Designing a minibinder for ribosomal protein bL27

The target is large ribosomal subunit protein bL27 from Phytoplasma australiense.

Target sequence: ASKKGAGSTRNGRDSHSKRLGAKLSDGQIAKAGSIIYRQRGTKIYPGFNVGLGGDDTLFAKISGIIKYESKRGNRKKVSVYPQ

Starting binder sequence: MPADEERLKELLKNEDVDEFLEEFKKVAEKYRAKDGKEFEEIFESLAEIVKNDPEKRKEALDIMAYFVDEFFKLLAQQ

The two are predicted to dock like this:
């Protein structure tokens, strides 16, 4: 199905879309313990200094700068690098 | 240290985050933990989530438990 109306679509699964996604942006400073990205499944993988919670939530293990990276194919990860 | 770690984890299991914060401060002081203040700040931020965000509550408690484990690992190394 096309994603054309996805940001606008409310079909079936939209009750959770407000709770998912990036909570902190690329280049932003995270404090240790901060929730970085909420997801269902591992759409984005934990990179350096990022932990994976019980529901696949990504959180900062240390304080630092957030960097989202594309890896092989369409695999993505997020890391935190010390300042 | 095992008794202190168990007590902190029990408080998280019961979602007693204000008591957890109070107890953590005592434990960090008791052992003169080098990173006690940093961990306290982490736990304070997560406790706010537990209290104020029902949708993130379980995740915040899980993250707190991760940092309890990390705290005691570092404590054993100092």
């Amino acid at each position: 199905a096309s994603k054309k109306g996805a940001g606008s679509t409310r079909n079936g699964r939209d009750s959770h879309s407000k709770r998912l996604g990036a909570k902190l942006s690329d280049g932003q400073i995270a404090k240790a313990g901060s929730i970085i990205y909420r997801q269902r499944g591992t759409k984005i993988y934990p990179g350096f200094n990022v932990g994976l919670g019980g529901d696949d939530t990504l959180f900062a293990k240390i304080s630092g700068i957030i960097k989202y990276e594309s890896k092989r194919g369409n695999r993505k990860k997020v890391s935190v690098y010390p300042q | 240290m095992p008794a202190d770690e168990e007590r902190l984890k029990e408080l998280l299991k019961n979602e007693d985050v204000d008591e957890f914060l109070e107890e953590f401060k005592k434990v960090a002081e008791k052992y003169r933990a080098k990173d006690g203040k940093e961990f306290e700040e982490i736990f304070e931020s997560l406790a706010e989530i537990v209290k104020n965000d029902p949708e993130k509550r379980k995740e915040a408690l899980d993250i707190m438990a991760y940092f309890v484990d990390e705290f005691f690992k570092l404590l054993a190394q100092q």

All structures and binding effects here are computed, and only experiments could confirm them.

What happens if we mutate the starting binder's leucine 46 to tyrosine, valine 50 to alanine and phenylalanine 67 to alanine? In helix 3, Leu46 grazes target Gly33 and Val50 makes no lasting contact. In helix 4, Phe67 rests against target Gly33, Phe59 and Lys61.

Prediction: The variant scores far below the starting design, which remains the current lead. No reliable binding pose emerges. Losing the Phe67 ring plausibly removes important packing, though the other mutations may contribute.

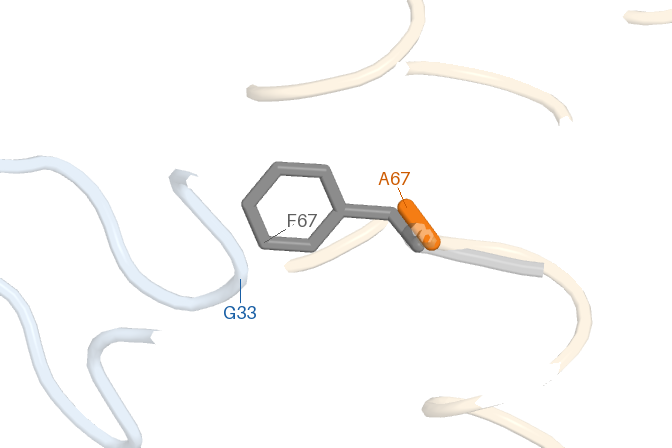
Phenylalanine 67 to alanine beside target Gly33, with the old side chain gray, the new one orange and the target blue. Throughout, dashed lines are the polar contacts of just the one model drawn; the text follows the consensus of the predictions, so the two can differ.

What if phenylalanine 67 to alanine comes instead with glutamate 55 to glutamine and tyrosine 66 to phenylalanine, all in helix 4? Glu55 forms a salt bridge with target Arg19, and its backbone hydrogen-bonds to target Arg38. Tyr66 shares target Phe59 and Lys61 with Phe67.

Prediction: This combination is predicted to be severely damaging, and the binder cannot be placed with confidence. The missing ring is again a suspect, as is the lost charge opposite target Arg19.

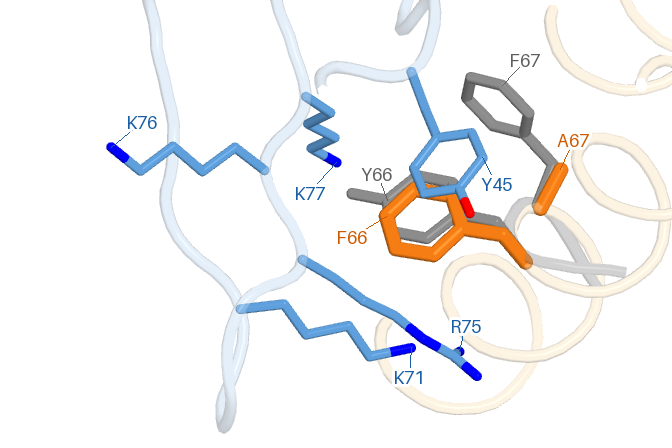
Tyrosine 66 to phenylalanine and phenylalanine 67 to alanine, with target Tyr45, Lys71 and Arg75.

How about glutamate 59 to asparagine, tyrosine 66 to glutamine and phenylalanine 67 to tyrosine? Binder Glu59, also in helix 4, pairs with target Arg38 while lying against the similarly charged target Asp55. The two rings cover target Phe59 and Lys61.

Prediction: The trio is predicted to impair binding greatly, leaving no dependable pose. More polar side chains may suit target Phe59 poorly, but this trial cannot separate the causes.

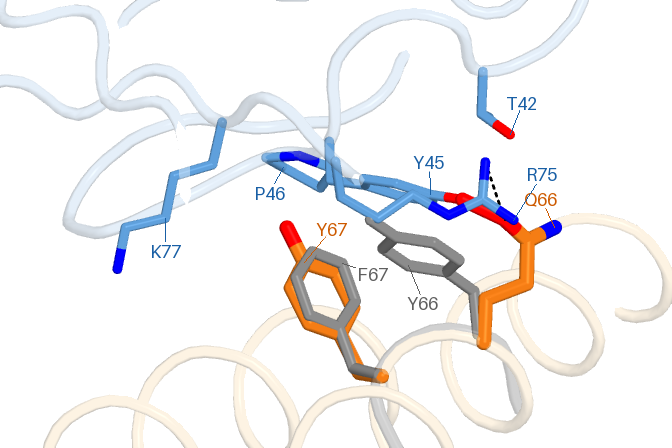
Phenylalanine 67 to tyrosine and tyrosine 66 to glutamine, with target Thr42, Tyr45 and Arg75.

What follows from phenylalanine 39 to tyrosine, leucine 46 to lysine and aspartate 62 to glutamate? Phe39, in helix 3, has no regular target partner. Leu46 only brushes target Gly33, as Asp62 in helix 4 does target Gly54.

Prediction: The mutations are predicted to be tolerated, with about the same result, and are not kept. Lys46 hydrogen-bonds to the target Gly33 backbone, while Tyr39 and Glu62 make no stable contact. The binder shifts, so Glu55 leaves target Arg19 and Arg38 for Lys18, and Glu59 meets target Ile35. Gains and losses may cancel.

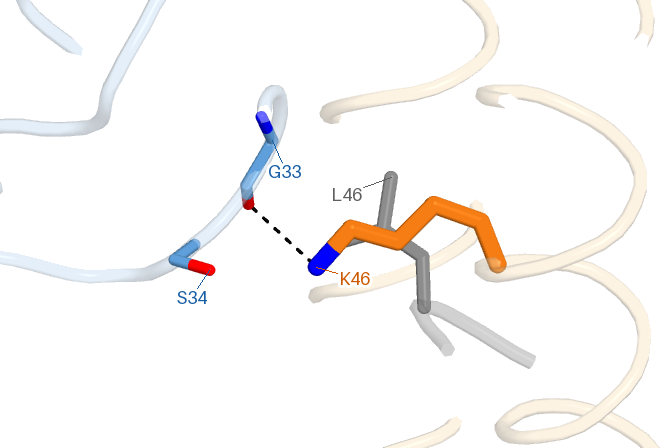
Leucine 46 to lysine, with target Gly33 and Ser34.

What would you expect from lysine 56 to isoleucine alone? This helix 4 lysine lies against target Ile35 and Arg38.

Prediction: The mutation is predicted to be highly advantageous, and the variant becomes the current lead. Ile56 touches target Arg38 but not Ile35. Binder Glu59 gains a hydrogen bond to the target Asp55 backbone, while binder Glu55 loses its backbone bond to Arg38. The likely benefit is the removal of a positive charge that repelled the arginine.

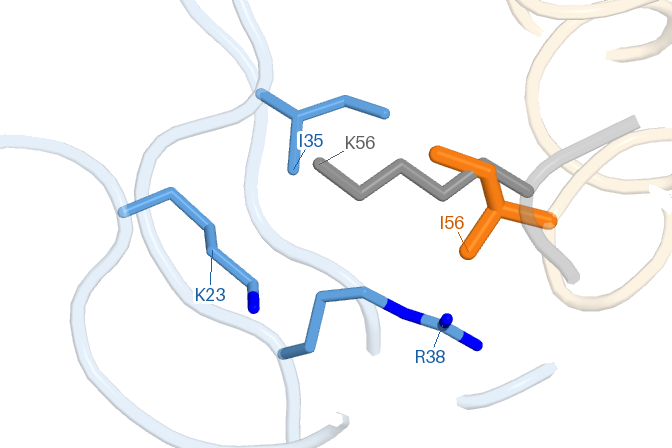
Lysine 56 to isoleucine, with target Lys23, Ile35 and Arg38.

How does this design respond to serine 45 to aspartate, glutamate 55 to aspartate and isoleucine 56 to glutamate? Ser45, in helix 3, has no persistent contact, Glu55 pairs with target Arg19, and Ile56 leans on target Arg38.

Prediction: The variant scores above the current lead and replaces it. Asp45 forms a salt bridge with target Lys31, and binder Asp55 preserves the one with Arg19. Glu56 bridges to target Lys23 and Arg38 and touches Ile35. Matching acids to this basic surface probably helps, although no single mutation can take the credit.

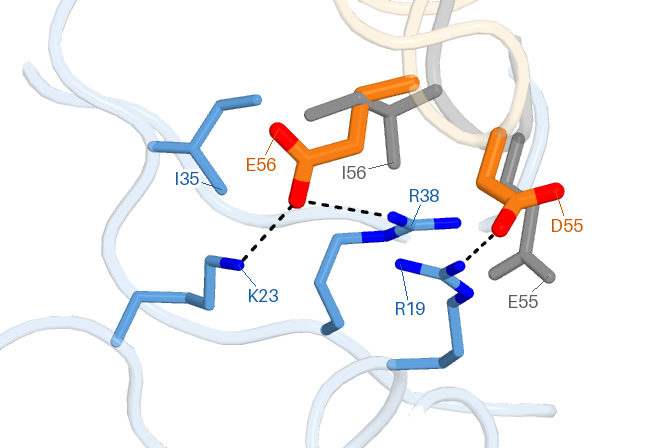
Glutamate 55 to aspartate and isoleucine 56 to glutamate, with target Arg19, Lys23, Ile35 and Arg38.

What does glutamate 59 to tryptophan do? Binder Glu59 now hydrogen-bonds to the backbone of target Gly54 and Asp55, close to that aspartate's negative charge.

Prediction: Tryptophan is predicted to impair binding sharply and is dropped. No convincing pose is found. The bulky ring may fit poorly against this loop and fail to replace the hydrogen bonds, outweighing any relief from repulsion.

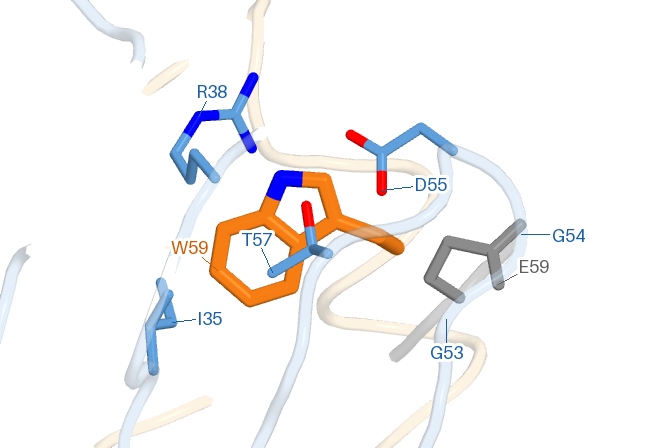
Glutamate 59 to tryptophan, with target Arg38, Gly54, Asp55 and Thr57.

And tyrosine 66 to aspartate, by itself? The tyrosine ring sits against target Phe59 and Lys61.

Prediction: This scores far below the current lead, with no trustworthy placement. An acid could in principle pair with Lys61, but the site seems to need a broad ring against the phenylalanine and the lysine's hydrocarbon stem.

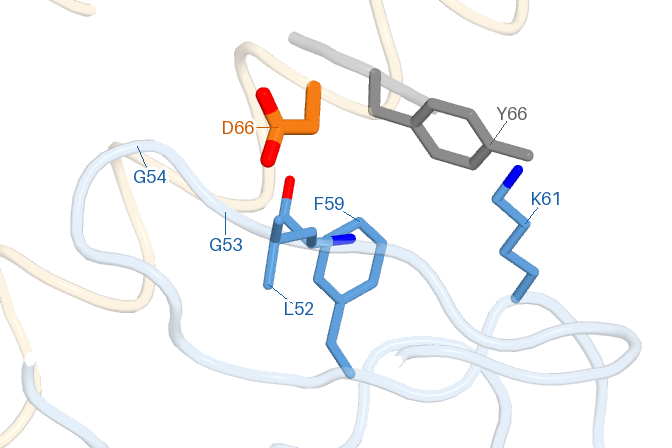
Tyrosine 66 to aspartate, with target Leu52, Phe59 and Lys61.

Where do valine 27 to isoleucine, leucine 46 to asparagine and valine 50 to alanine take us? Neither Val27, in helix 2, nor Val50 consistently reaches the target, and Leu46 just skims target Gly33.

Prediction: Together they are predicted to improve binding, and all three join the current lead. Asn46 hydrogen-bonds to the target Gly33 backbone, and binder Ile63 settles against that glycine, while binder Asp55 loses its salt bridge with target Arg19. Ile27 and Ala50 stay off the interface. The new bond may help, but Lys46 made one too without a net gain, so the contacts explain this only partly.

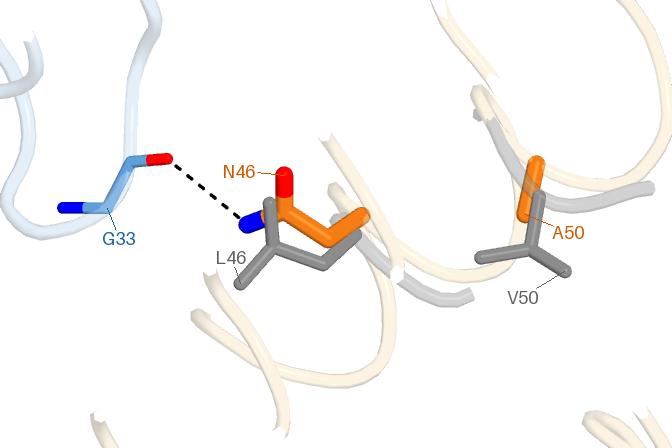
Leucine 46 to asparagine and valine 50 to alanine, with target Gly33.

What comes of glutamate 59 to histidine, aspartate 62 to tyrosine and tyrosine 66 to glutamate? Glu59 now rests on target Asp55 and Thr57, Asp62 grazes target Gly54, and Tyr66 covers target Phe59 and Lys61.

Prediction: The set is predicted to be very damaging and is discarded. Yet His59 hydrogen-bonds to target Arg19, Asp55 and Thr57, Tyr62 meets target Gly53 and Phe59, and binder Asp55 regains its bridge to Arg19. Glu66 keeps target Phe59 but loses Lys61, and Glu56 leaves target Ile35. An acid in place of the Tyr66 ring may cost more than the new contacts repay.

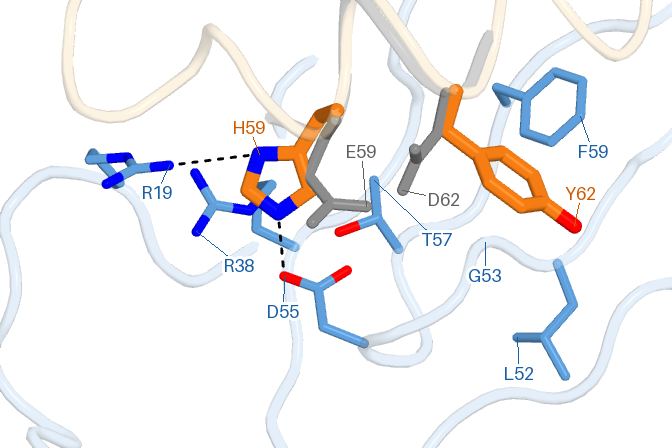
Glutamate 59 to histidine and aspartate 62 to tyrosine, with target Arg19, Gly53, Asp55, Thr57 and Phe59.

How do isoleucine 42 to phenylalanine, aspartate 55 to glutamate and glutamate 59 to asparagine fare? Ile42, in helix 3, touches target Ala32. Binder Asp55 lies against target Lys18 and makes backbone-mediated hydrogen bonds with Arg19 and Arg38. Glu59 contacts target Asp55 and Thr57.

Prediction: The result scores far below the current lead, and its pose is uncertain. Crowding at target Ala32 or lost contacts from the shorter residue 59 could be responsible.

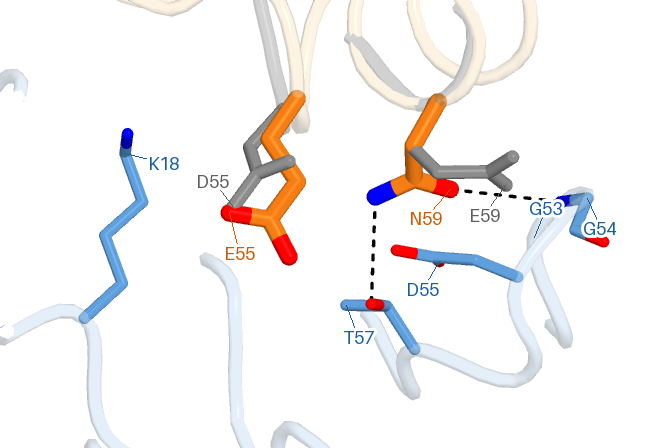
Glutamate 59 to asparagine and aspartate 55 to glutamate, with target Lys18, Asp55 and Thr57.

What does phenylalanine 67 to alanine do on its own? The ring still lies across target Gly33, Phe59 and Lys61.

Prediction: This single mutation is predicted to impair binding severely and is not adopted. No credible pose remains, suggesting that a methyl group cannot supply the ring's nonpolar packing.

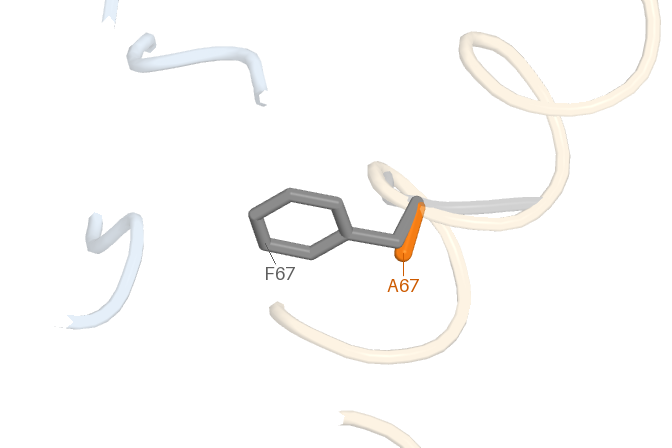
Close-up of the binder's phenylalanine 67 to alanine mutation.

What if aspartate 45 to glutamate and aspartate 55 to glutamate accompany phenylalanine 67 to alanine? Asp45 pairs with target Lys31, binder Asp55 meets target Lys18, Arg19 and Arg38, and Phe67 covers the patch around target Phe59.

Prediction: With no reliable pose, the variant scores far below the current lead. Removing the ring could account for that alone, so we learn little about the longer acids.

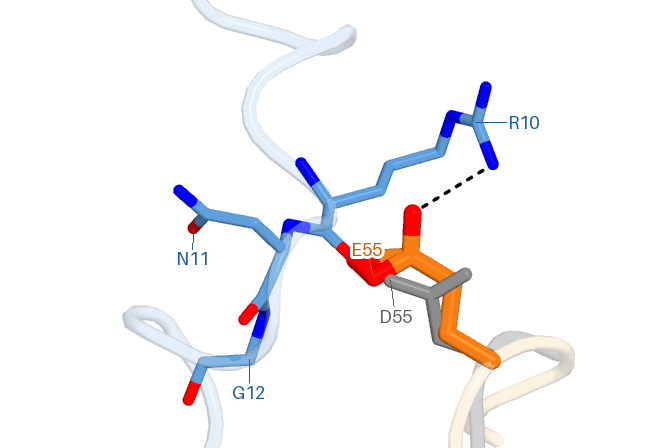
Aspartate 55 to glutamate, with target Arg10, Asn11 and Gly12.

What about isoleucine 42 to valine, aspartate 55 to tyrosine and tyrosine 66 to leucine? Ile42 touches target Ala32, binder Asp55 sits among target Lys18, Arg19 and Arg38, and Tyr66 rests on target Phe59 and Lys61.

Prediction: These mutations are predicted to be strongly damaging and are set aside. The binder finds no well-defined position. Reduced packing at 42 and 66, or losing an acid among basic residues, could each contribute.

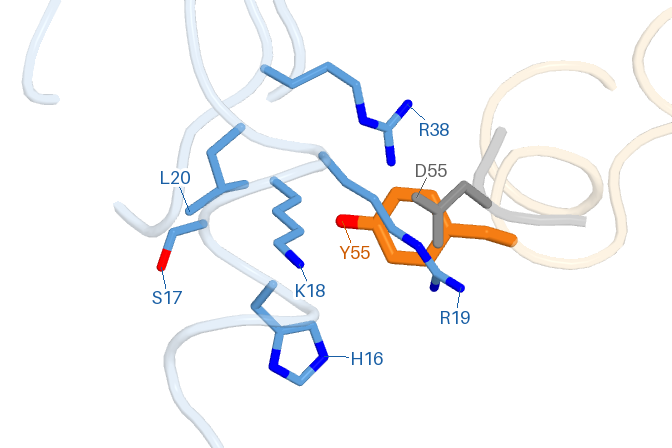
Aspartate 55 to tyrosine, with target Lys18, Arg19 and Arg38.

The best design overall carries Ile27, Asp45, Asn46, Ala50, Asp55 and Glu56. It scores far above the start in predicted binding, and its interface is modelled with confidence.

Final binder sequence: MPADEERLKELLKNEDVDEFLEEFKKIAEKYRAKDGKEFEEIFEDNAEIAKNDPDERKEALDIMAYFVDEFFKLLAQQ

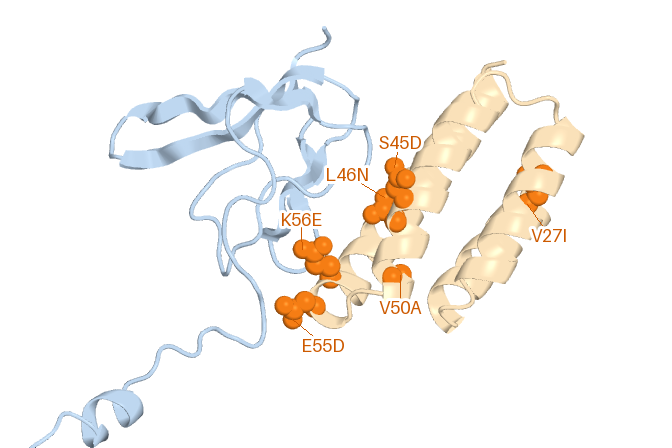
The final complex, with the target pale blue, the binder pale orange and side chains that differ from the start as orange spheres.

So what does this target want? The predictions favor aromatic rings at binder positions 66 and 67 against target Phe59 and Lys61. Nonpolar packing continues with Ile63 on target Gly33, Ile35 and Phe59, and Ile42 on target Ala32, though neither isoleucine is tested alone.

Around that core, they favor acids facing basic residues: Glu56 by target Lys23 and Arg38, Asp45 by target Lys31, and binder Asp55 near target Lys18 and Arg19. Asn46 offers a hydrogen bond to the target backbone. Support for these four comes from combined mutations. The predictions also favor keeping Glu59, despite the acid opposite it, and avoiding a positive charge at 56, a bulky ring at 59, an acid at 66 or a very small side chain at 67.